# Computed nanobody changes against a C-GCAxxG-C-C family protein from Eubacteriales

Target sequence, which may be one domain of the full protein: MSVHGDEAHRLFYSGYNCAQSVACAFAGDLGLPVETVAQMISGFGAGVGRLREVCGCISGMTFVYGFLRGYGTPDDPQAKTATYAAIQTLADTFRQRSGSIVCKELLGLDTVEITPQSEARTPEYYEKRPCPELVRYAADILEEYLREVPSCNSKAL

Starting nanobody, with residues numbered sequentially along the chain: QVQLQESGGGLVQPGGSLRLSCAASGRIFPDAKMSWFRQAPGKEREFVAVAVLGTDIAFYADSVQGRFTVSRDDAKNTVYLQMNSLKPEDTAVYYCAIRQFGRNFKPKLYWGQGTQVTVSA

The two are predicted to dock like this:
């Protein structure tokens, strides 16, 4: 377990969604206020706005990676490929242990009711959900990746 | 496998106190959730409290907030429920539970056998 993993875990128990928990754990690395990061990523929780699709853990890792090492110009196919390869590595590492990158599957939901209303953050909610452990794991993956795969330069590559 | 053994139940007068213990054996993950539930006769099992291992995080049902305290002894793999200011409506079988997420983050839920708490004048 890592410093960012422990912070993501704490943030989830503070009421942040999965995507916010992962991304906000890196707010210091981004040089951004936690509130700004939380707002920007907020819609990616609950598998993208409670659609129960892509896990917010994946979205959070993707957001942080993109900010630190992504590409900002449209005509750079090598940078595009490198970005997607990094995301695939992060997502594959997560999937190898979790079994999925899909919120519905990670929560074991047989059916999905598409509504915007979120569940209350009751003690029962926290007792049952794997999300605190998942956000910790995602933040651990991203921290290790950033440490072991050096940045090539200030976005030149 | 995880096994849970509750102890400390008994008969107590209203306003009294009891301390329940739950000893866990087997493979306990460092971030497991150890919980107390209770079931009164003719009612569904209800949540009482949860301790998140590896943290100081705990949550309580509204009905016990301020009267019950969960604590733990990591060296003994034991969780305690201190029950103060007991009321007749606290009468139930109290169950310890552990929920942990191993490989795949699939939940494994383990229950103890329960210990009877009776609050009666």
């Amino acid at each position: 377990m890592s410093v960012h993993g422990d912070e993501a875990h704490r943030l989830f128990y503070s009421g942040y969604n999965c995507a916010q928990s992962v991304a906000c754990a890196f707010a210091g690395d981004l040089g951004l206020p936690v509130e700004t990061v939380a707002q920007m990523i907020s819609g990616f929780g609950a598998g993208v706005g409670r659609l129960r699709e892509v896990c917010g853990c994946i979205s959070g890792m993707t957001f942080v990676y993109g900010f630190l090492r992504g590409y900002g110009t449209p005509d750079d196919p090598q940078a595009k490929t490198a970005t997607y390869a990094a995301i695939q590595t992060l997502a594959d590492t997560f999937r190898q242990r979790s079994g999925s990158i899909v919120c519905k599957e990670l929560l074991g939901l047989d059916t999905v009711e598409i509504t915007p209303q979120s569940e209350a953050r009751t003690p029962e909610y926290y007792e049952k959900r794997p999300c605190p452990e998942l956000v910790r794991y995602a933040a651990d993956i991203l921290e290790e990746y950033l440490r072991e795969v050096p940045s090539c330069n200030s976005k030149a590559l | 496998q995880v096994q849970l053994q509750e102890s400390g139940g008994g008969l107590v007068q209203p306003g009294g106190s009891l301390r329940l213990s739950c000893a866990a054996s087997g493979r306990i993950f460092p971030d497991a959730k150890m919980s107390w539930f209770r079931q009164a006769p003719g009612k569904e099992r209800e949540f009482v409290a949860v301790a998140v291992l590896g943290t100081d995080i705990a949550f309580y049902a509204d009905s016990v907030q301020g009267r019950f305290t969960v604590s733990r002894d990591d060296a003994k793999n034991t969780v305690y429920l201190q029950m103060n200011s007991l009321k007749p409506e606290d009468t139930a079988v109290y169950y310890c539970a552990i929920r942990q997420f191993g490989r795949n983050f699939k939940p494994k839920l383990y229950w103890g056998q329960g210990t009877q708490v009776t609050v009666s004048a």

Every structure and every effect on binding described here is a computer prediction; none has been measured in a laboratory.

## Trial 1: S35Y and F59I

The starting nanobody is the first baseline. Its Ser35, in CDR1, makes only marginal contact with target Glu127. Its Phe59, in CDR2, lies against target Tyr13, Pro123 and Tyr126. The candidate puts a large aromatic ring at 35 and swaps the ring at 59 for a branched aliphatic chain.

Predicted affinity decreases sharply, and the baseline stays. The model finds no trustworthy placement for the candidate, so no new contacts can be read. Tyrosine's bulk at 35 may be hard to fit, but the pair cannot be separated.

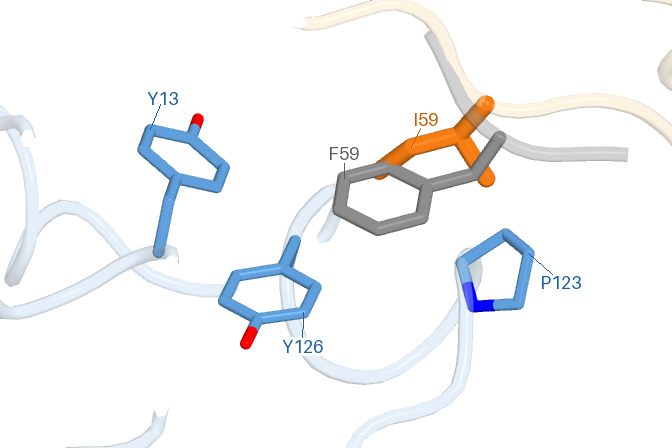
Close-up of F59I, with the old side chain gray, the new one orange, and target residues Tyr13, Pro123 and Tyr126 blue. These views use one predicted model apiece and draw its polar contacts as dashes; the description keeps to bonds found in a majority of the models.

## Trial 2: I57Q and F101R

Ile57, in CDR2, rests against target Tyr13. Phe101, in CDR3, sits against target Arg129, Pro130 and Glu133. Both hydrophobic side chains become polar, and the one at 101 also gains a positive charge.

The pair is predicted to be strongly deleterious, and the baseline is unchanged. Again the model cannot settle on a binding pose. One plausible reason is the loss of hydrophobic surface at both sites, with arginine also bringing its charge near target Arg129. Which change matters more is unknown.

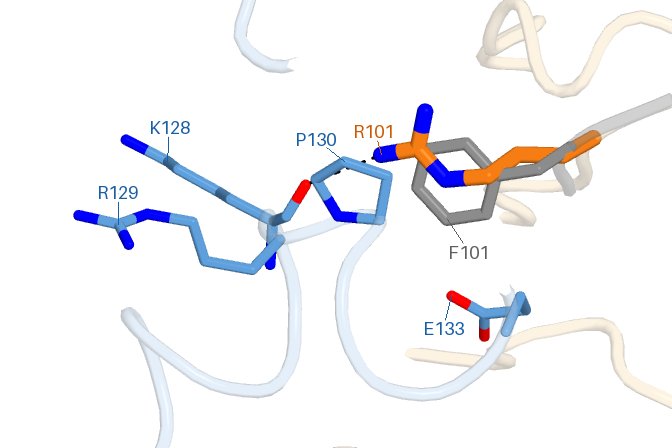
Close-up of F101R beside target residues Lys128, Arg129, Pro130 and Glu133.

## Trial 3: V52P and G102P

Val52, in CDR2, contacts target Tyr13, while Gly102, in CDR3, lies at the margin near target Arg97. Both become proline.

This candidate is predicted to be deleterious, and it is set aside. The nanobody shifts on the target. Pro52 has no lasting contact, and Pro102 only grazes target Ser98. Leu53 now meets target Glu133, Thr55 hydrogen-bonds to target Arg136, and Asp56 hydrogen-bonds to target His9. In exchange, Lys33 leaves target Glu127, Ile57 leaves target Tyr13, and Asp31 is no longer close to target Glu133. Proline restricts the backbone, which may contribute to the shift, though neither proline is tested alone.

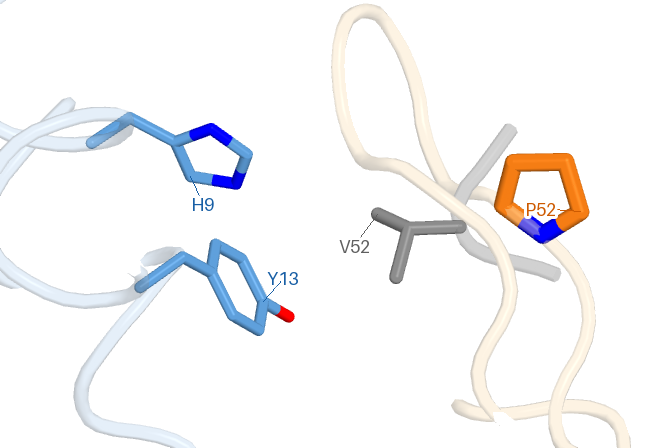
Close-up of V52P with target residues His9 and Tyr13.

## Trial 4: F59N and N104L

Phe59 again starts against target Tyr13, Pro123 and Tyr126. Asn104, in CDR3, pairs with target Arg97 through a hydrogen bond between the two backbones. The candidate places a small polar side chain at 59 and a hydrophobic one at 104.

Predicted affinity decreases, so the baseline holds. Asn59 keeps only Pro123, while Leu104 retains the backbone bond to Arg97. Lys33 gains a hydrogen bond to the backbone of target Glu127. The lost contact with the two tyrosines is a likely contributor, since asparagine is smaller and more polar than phenylalanine, but a cost from Leu104 is not excluded.

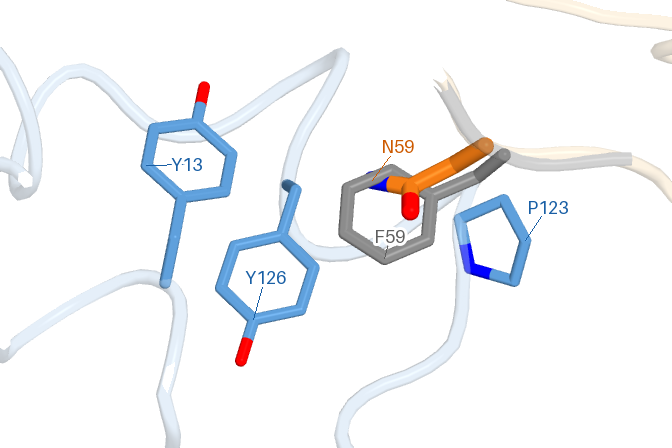
Close-up of F59N with target residues Tyr13, Pro123 and Tyr126.

## Trial 5: D31H and V52Y

Asp31, in CDR1, faces two ways: it forms a salt bridge with target Arg136 but sits near target Glu133, which carries the same negative charge. Val52 touches target Tyr13. The candidate replaces the acid with histidine and the compact valine with a tyrosine.

The combination is predicted to be severely deleterious, leaving the baseline in place. No reliable pose emerges, so the contacts offer no explanation. Tyrosine's added size at 52 is one possible problem; the loss of the Arg136 salt bridge is another.

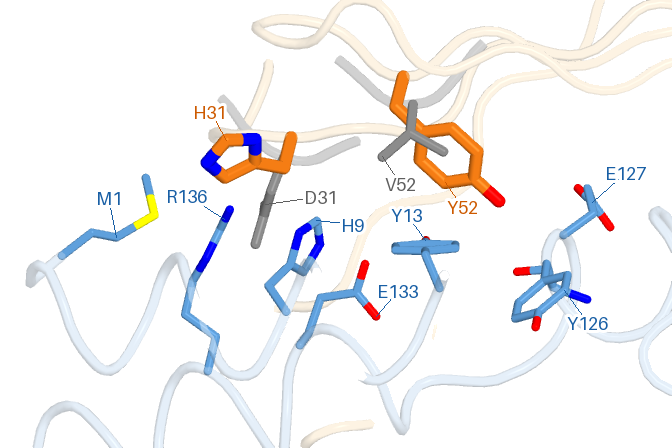
Close-up of D31H and V52Y, laid onto the earlier design's pose, with target residues Met1, His9, Tyr13, Tyr126, Glu127, Glu133 and Arg136.

## Trial 6: D31G

Here Asp31 changes alone. The baseline aspartate has its salt bridge with target Arg136 and its unfavorable closeness to target Glu133; glycine has no side chain to provide either.

The change is predicted to be beneficial, and D31G is carried forward into the new baseline. Gly31 is left with slight contact to Glu133 and Arg136. Nearby Pro30 now meets target Met1, although Lys33 loses its salt bridge with Glu133 and Phe47, in the framework, loses contact with target Glu127. Relief from the like charge at Glu133 may outweigh the lost salt bridges.

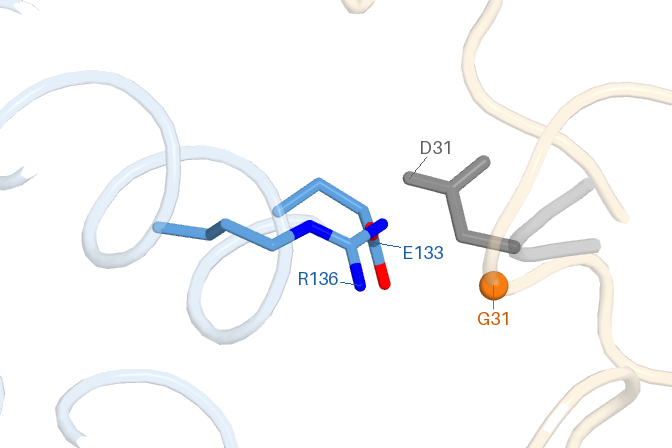
Close-up of D31G with target residues Glu133 and Arg136.

## Trial 7: S35A and F101D

Ser35 still has its marginal contact with target Glu127, and Phe101 still covers target Arg129, Pro130 and Glu133. The candidate trims the hydroxyl at 35 and puts an acid at 101.

Predicted affinity falls steeply, and the baseline does not move. The model gives no dependable pose. Aspartate lacks phenylalanine's hydrophobic ring and would bring negative charge toward Glu133, which may explain part of the loss. S35A is not isolated here.

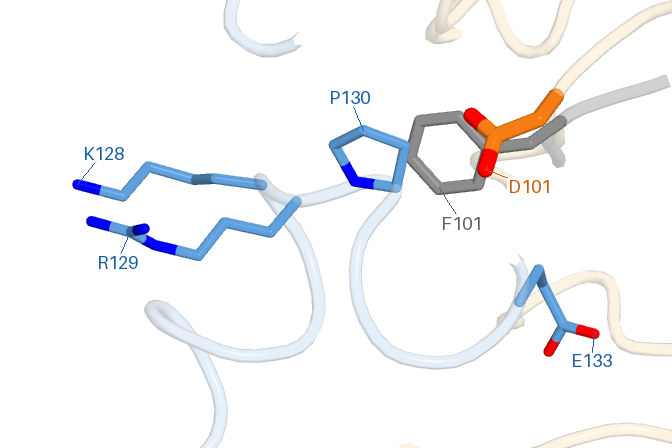
Close-up of F101D with target residues Lys128, Arg129, Pro130 and Glu133.

## Trial 8: K106Q

Lys106, near the end of CDR3, has no lasting contact with the target. Glutamine removes its positive charge while keeping a polar side chain.

The change is predicted to be neutral and is not adopted. Gln106 likewise makes no lasting contact, so the interface has little reason to respond.

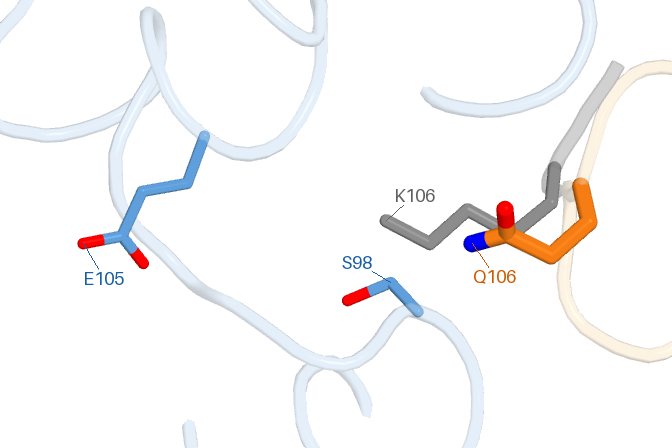
Close-up of K106Q with target residues Ser98 and Glu105.

## Trial 9: S35P and I57V

Ser35 sits at the edge of target Glu127, and Ile57 lies on target Tyr13. Proline goes in at 35, and the side chain at 57 becomes slightly shorter.

The candidate is predicted to be strongly deleterious, so the baseline remains. Both new residues keep the contacts of the old ones. The differences lie elsewhere: Lys33 loses its hydrogen bonds to the backbones of target Tyr126 and Arg129, and Phe47 loses target Glu124. Proline's restriction of the CDR1 backbone might disturb Lys33, but the pair leaves this open.

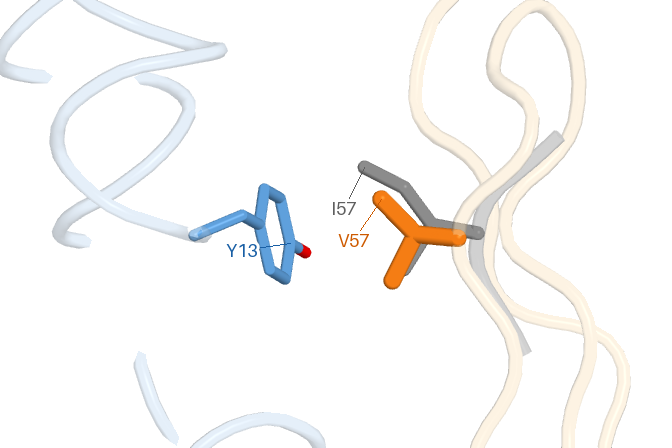
Close-up of I57V with target residue Tyr13.

## Trial 10: K33N

Lys33, in CDR1, hydrogen-bonds to the backbones of target Tyr126 and Arg129 and lies along target Glu127. Asparagine is shorter and uncharged.

This single change sharply decreases predicted affinity, and lysine stays in the baseline. The candidate has no credible pose. The likely reason is that asparagine has neither the reach nor the positive charge suited to this acidic neighborhood.

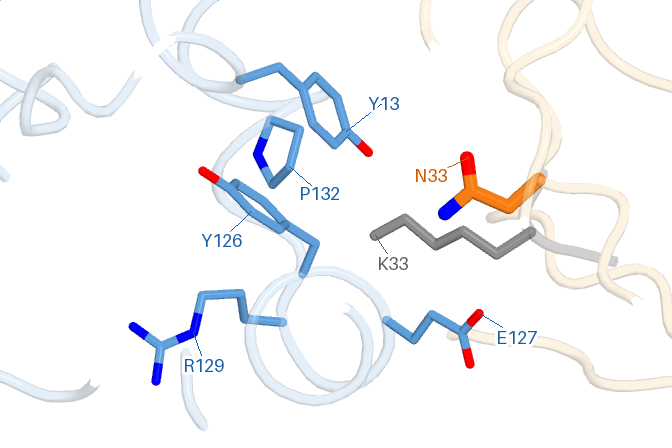
Close-up of K33N with target residues Tyr13, Tyr126, Glu127, Arg129 and Pro132.

## Trial 11: I57L and R99N

Ile57 contacts target Tyr13. Arg99, in CDR3, forms a salt bridge with target Glu127, hydrogen-bonds to that residue's backbone, and lies against Glu127 and target Lys128. The candidate reshapes the aliphatic chain at 57 and removes the charge at 99.

The pair is predicted to be deleterious and goes no further. Leu57 keeps Tyr13. Asn99 still hydrogen-bonds to Glu127, backbone included, but has no salt bridge and no contact with Lys128. Lys33 also loses its backbone hydrogen bonds to Tyr126 and Arg129, and Phe47 loses Glu124. The missing charge at 99 probably contributes, though I57L may too.

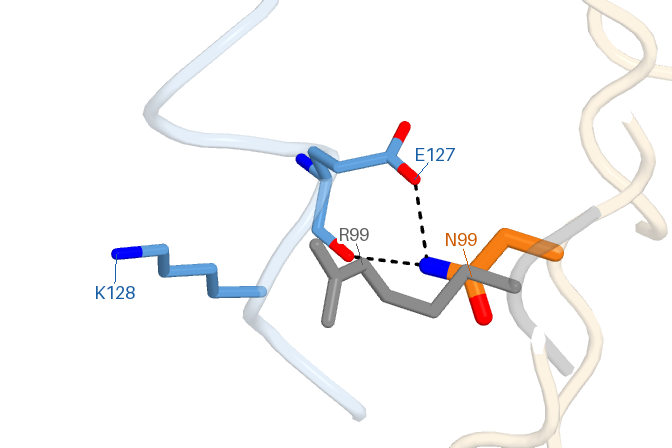
Close-up of R99N with target residues Glu127 and Lys128.

## Trial 12: S35N

Ser35 is now changed alone, from its slight contact with target Glu127 to a larger polar side chain.

It is predicted to be deleterious, and serine is retained. Asn35 does gain a hydrogen bond to Glu127. Yet Lys33 again gives up its hydrogen bonds to the backbones of Tyr126 and Arg129, and Phe47 gives up Glu124. The larger side chain may gain one contact at the expense of its neighbors.

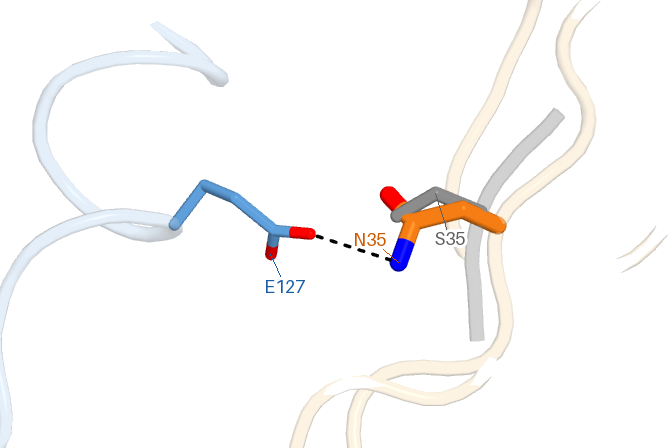
Close-up of S35N with target residue Glu127.

## Trial 13: R103W

Arg103, in CDR3, uses its own backbone to hydrogen-bond to target Arg97. Tryptophan replaces the charged side chain with a broad aromatic one.

Predicted affinity is essentially unchanged, and arginine is kept. Trp103 preserves the backbone hydrogen bond and adds side-chain contact with Arg97. Why that extra contact brings no predicted gain is not clear from the model.

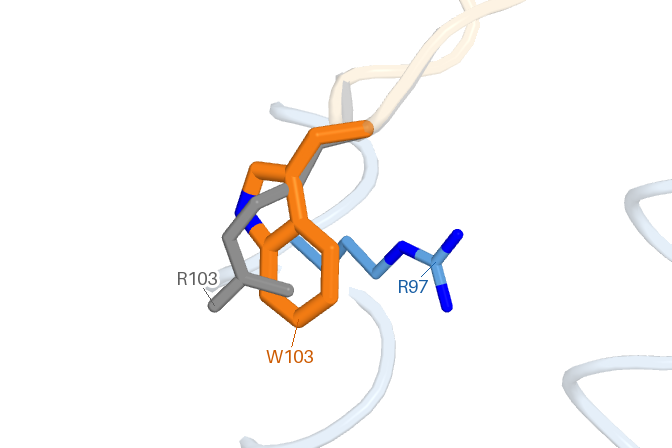
Close-up of R103W with target residue Arg97.

## Trial 14: P30Y and K33R

Pro30, in CDR1, touches target Met1. Lys33 holds the backbones of target Tyr126 and Arg129 and lies along Glu127. Tyrosine brings an aromatic ring and a hydroxyl to 30; arginine keeps the positive charge at 33 on a larger side chain.

The pair is predicted to be beneficial, and both changes join the baseline. Tyr30 contacts and hydrogen-bonds to target Arg136. Arg33 keeps lysine's contacts, adds hydrogen bonds to Tyr13 and the backbone of Glu127, and forms a salt bridge with Glu133. More polar and charged contact is a reasonable explanation, but the credit cannot be divided.

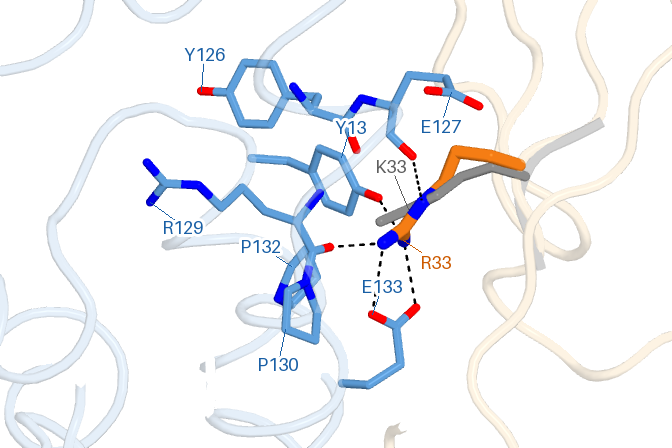
Close-up of K33R with target residues Tyr13, Tyr126, Glu127, Arg129, Pro130, Pro132 and Glu133.

## Trial 15: V50M and F59L

Val50, in CDR2, lies against target Glu127, and Phe59 covers target Tyr13, Pro123 and Tyr126. The candidate lengthens the hydrophobic chain at 50 and exchanges the ring at 59 for a smaller aliphatic group.

Predicted affinity increases, and both changes enter the baseline. Met50 reaches Tyr126 as well as Glu127. Leu59 keeps Pro123 and Tyr126 but gives up Tyr13, while Tyr30 gains contact with target His9. Methionine's longer chain may help by covering more of Tyr126, though F59L is not tested separately.

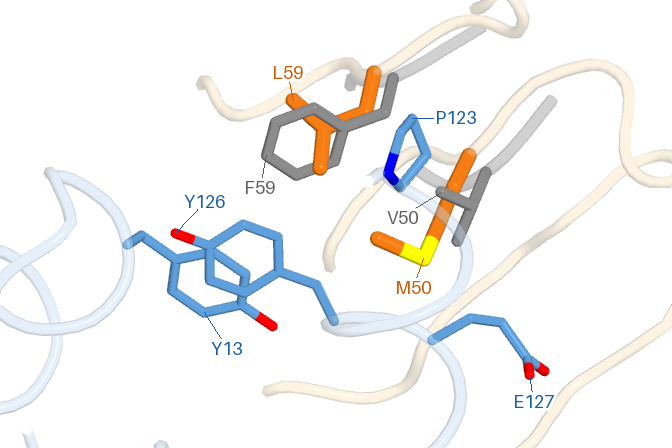
Close-up of V50M and F59L with target residues Tyr13, Pro123, Tyr126 and Glu127.

## Trial 16: R99K

Arg99 has its salt bridge with target Glu127, a hydrogen bond to that residue's backbone, and contact with Glu127 and Lys128. Lysine preserves the charge on a slimmer side chain.

The change is predicted to be deleterious, and arginine stays. Lys99 keeps the salt bridge and backbone hydrogen bond but loses the broader contact with Glu127 and Lys128. Elsewhere, Tyr30 trades His9 for target Asp6, Arg33 no longer lies along Glu127, and Phe47 loses Glu124. Charge alone therefore seems insufficient at 99; arginine's larger surface may also matter.

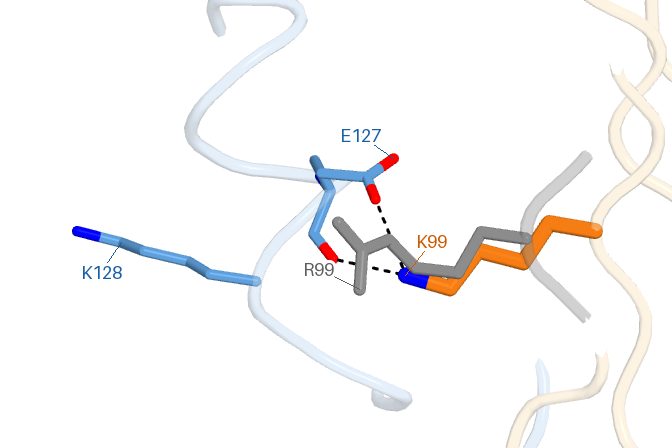
Close-up of R99K with target residues Glu127 and Lys128.

## The best design

The overall best is the baseline from Trial 15, carrying P30Y, D31G, K33R, V50M and F59L. Its predicted affinity is far higher than that of the starting nanobody, and its modelled interface is confident.

Final nanobody sequence: QVQLQESGGGLVQPGGSLRLSCAASGRIFYGARMSWFRQAPGKEREFVAMAVLGTDIALYADSVQGRFTVSRDDAKNTVYLQMNSLKPEDTAVYYCAIRQFGRNFKPKLYWGQGTQVTVSA

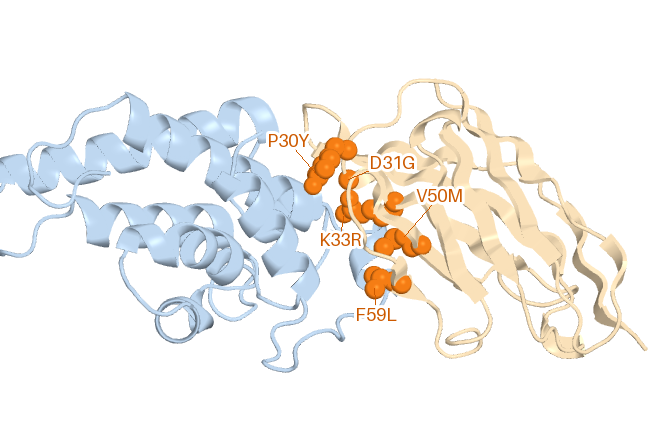
The whole final complex, with the target pale blue, the binder pale orange, and the side chains that differ from the start shown as orange spheres.

## What this target wants from a binder

The predictions favor a positively charged anchor at binder position 33, long enough to reach the backbones of target Tyr126 and Arg129 near acidic Glu127 and Glu133. Asparagine fails there on its own; arginine does well, though only tested alongside P30Y. At 99, arginine is favored over lysine, and asparagine also fares poorly in a pair. Charge and side-chain surface both appear useful against Glu127.

Around these anchors, the predictions favor hydrophobic contact. Methionine at 50 and leucine at 59 succeed together against Tyr126 and Pro123. Position 59 is not simply a matter of greasiness, however, because isoleucine appears in a failed pair. Phe101 is best kept: both charged replacements sit in strongly unfavorable pairs, without isolating the cause. Keeping Val52 and Ile57 against Tyr13 is also the safer choice, with the same caution.

Near Glu133, an acid at 31 is better avoided, and glycine is favored. Tyrosine at 30 can reach Arg136, but its separate value is unknown. Ser35 is best left small: asparagine is unfavorable alone, and every other replacement tried there belongs to a failed pair. Positions 103 and 106 tolerate the single changes tested.

One warning recurs. Three candidates lose both Lys33 backbone hydrogen bonds and Phe47's contact with Glu124, and all three are predicted to bind less well. A new contact is worth little if it disturbs that shared arrangement.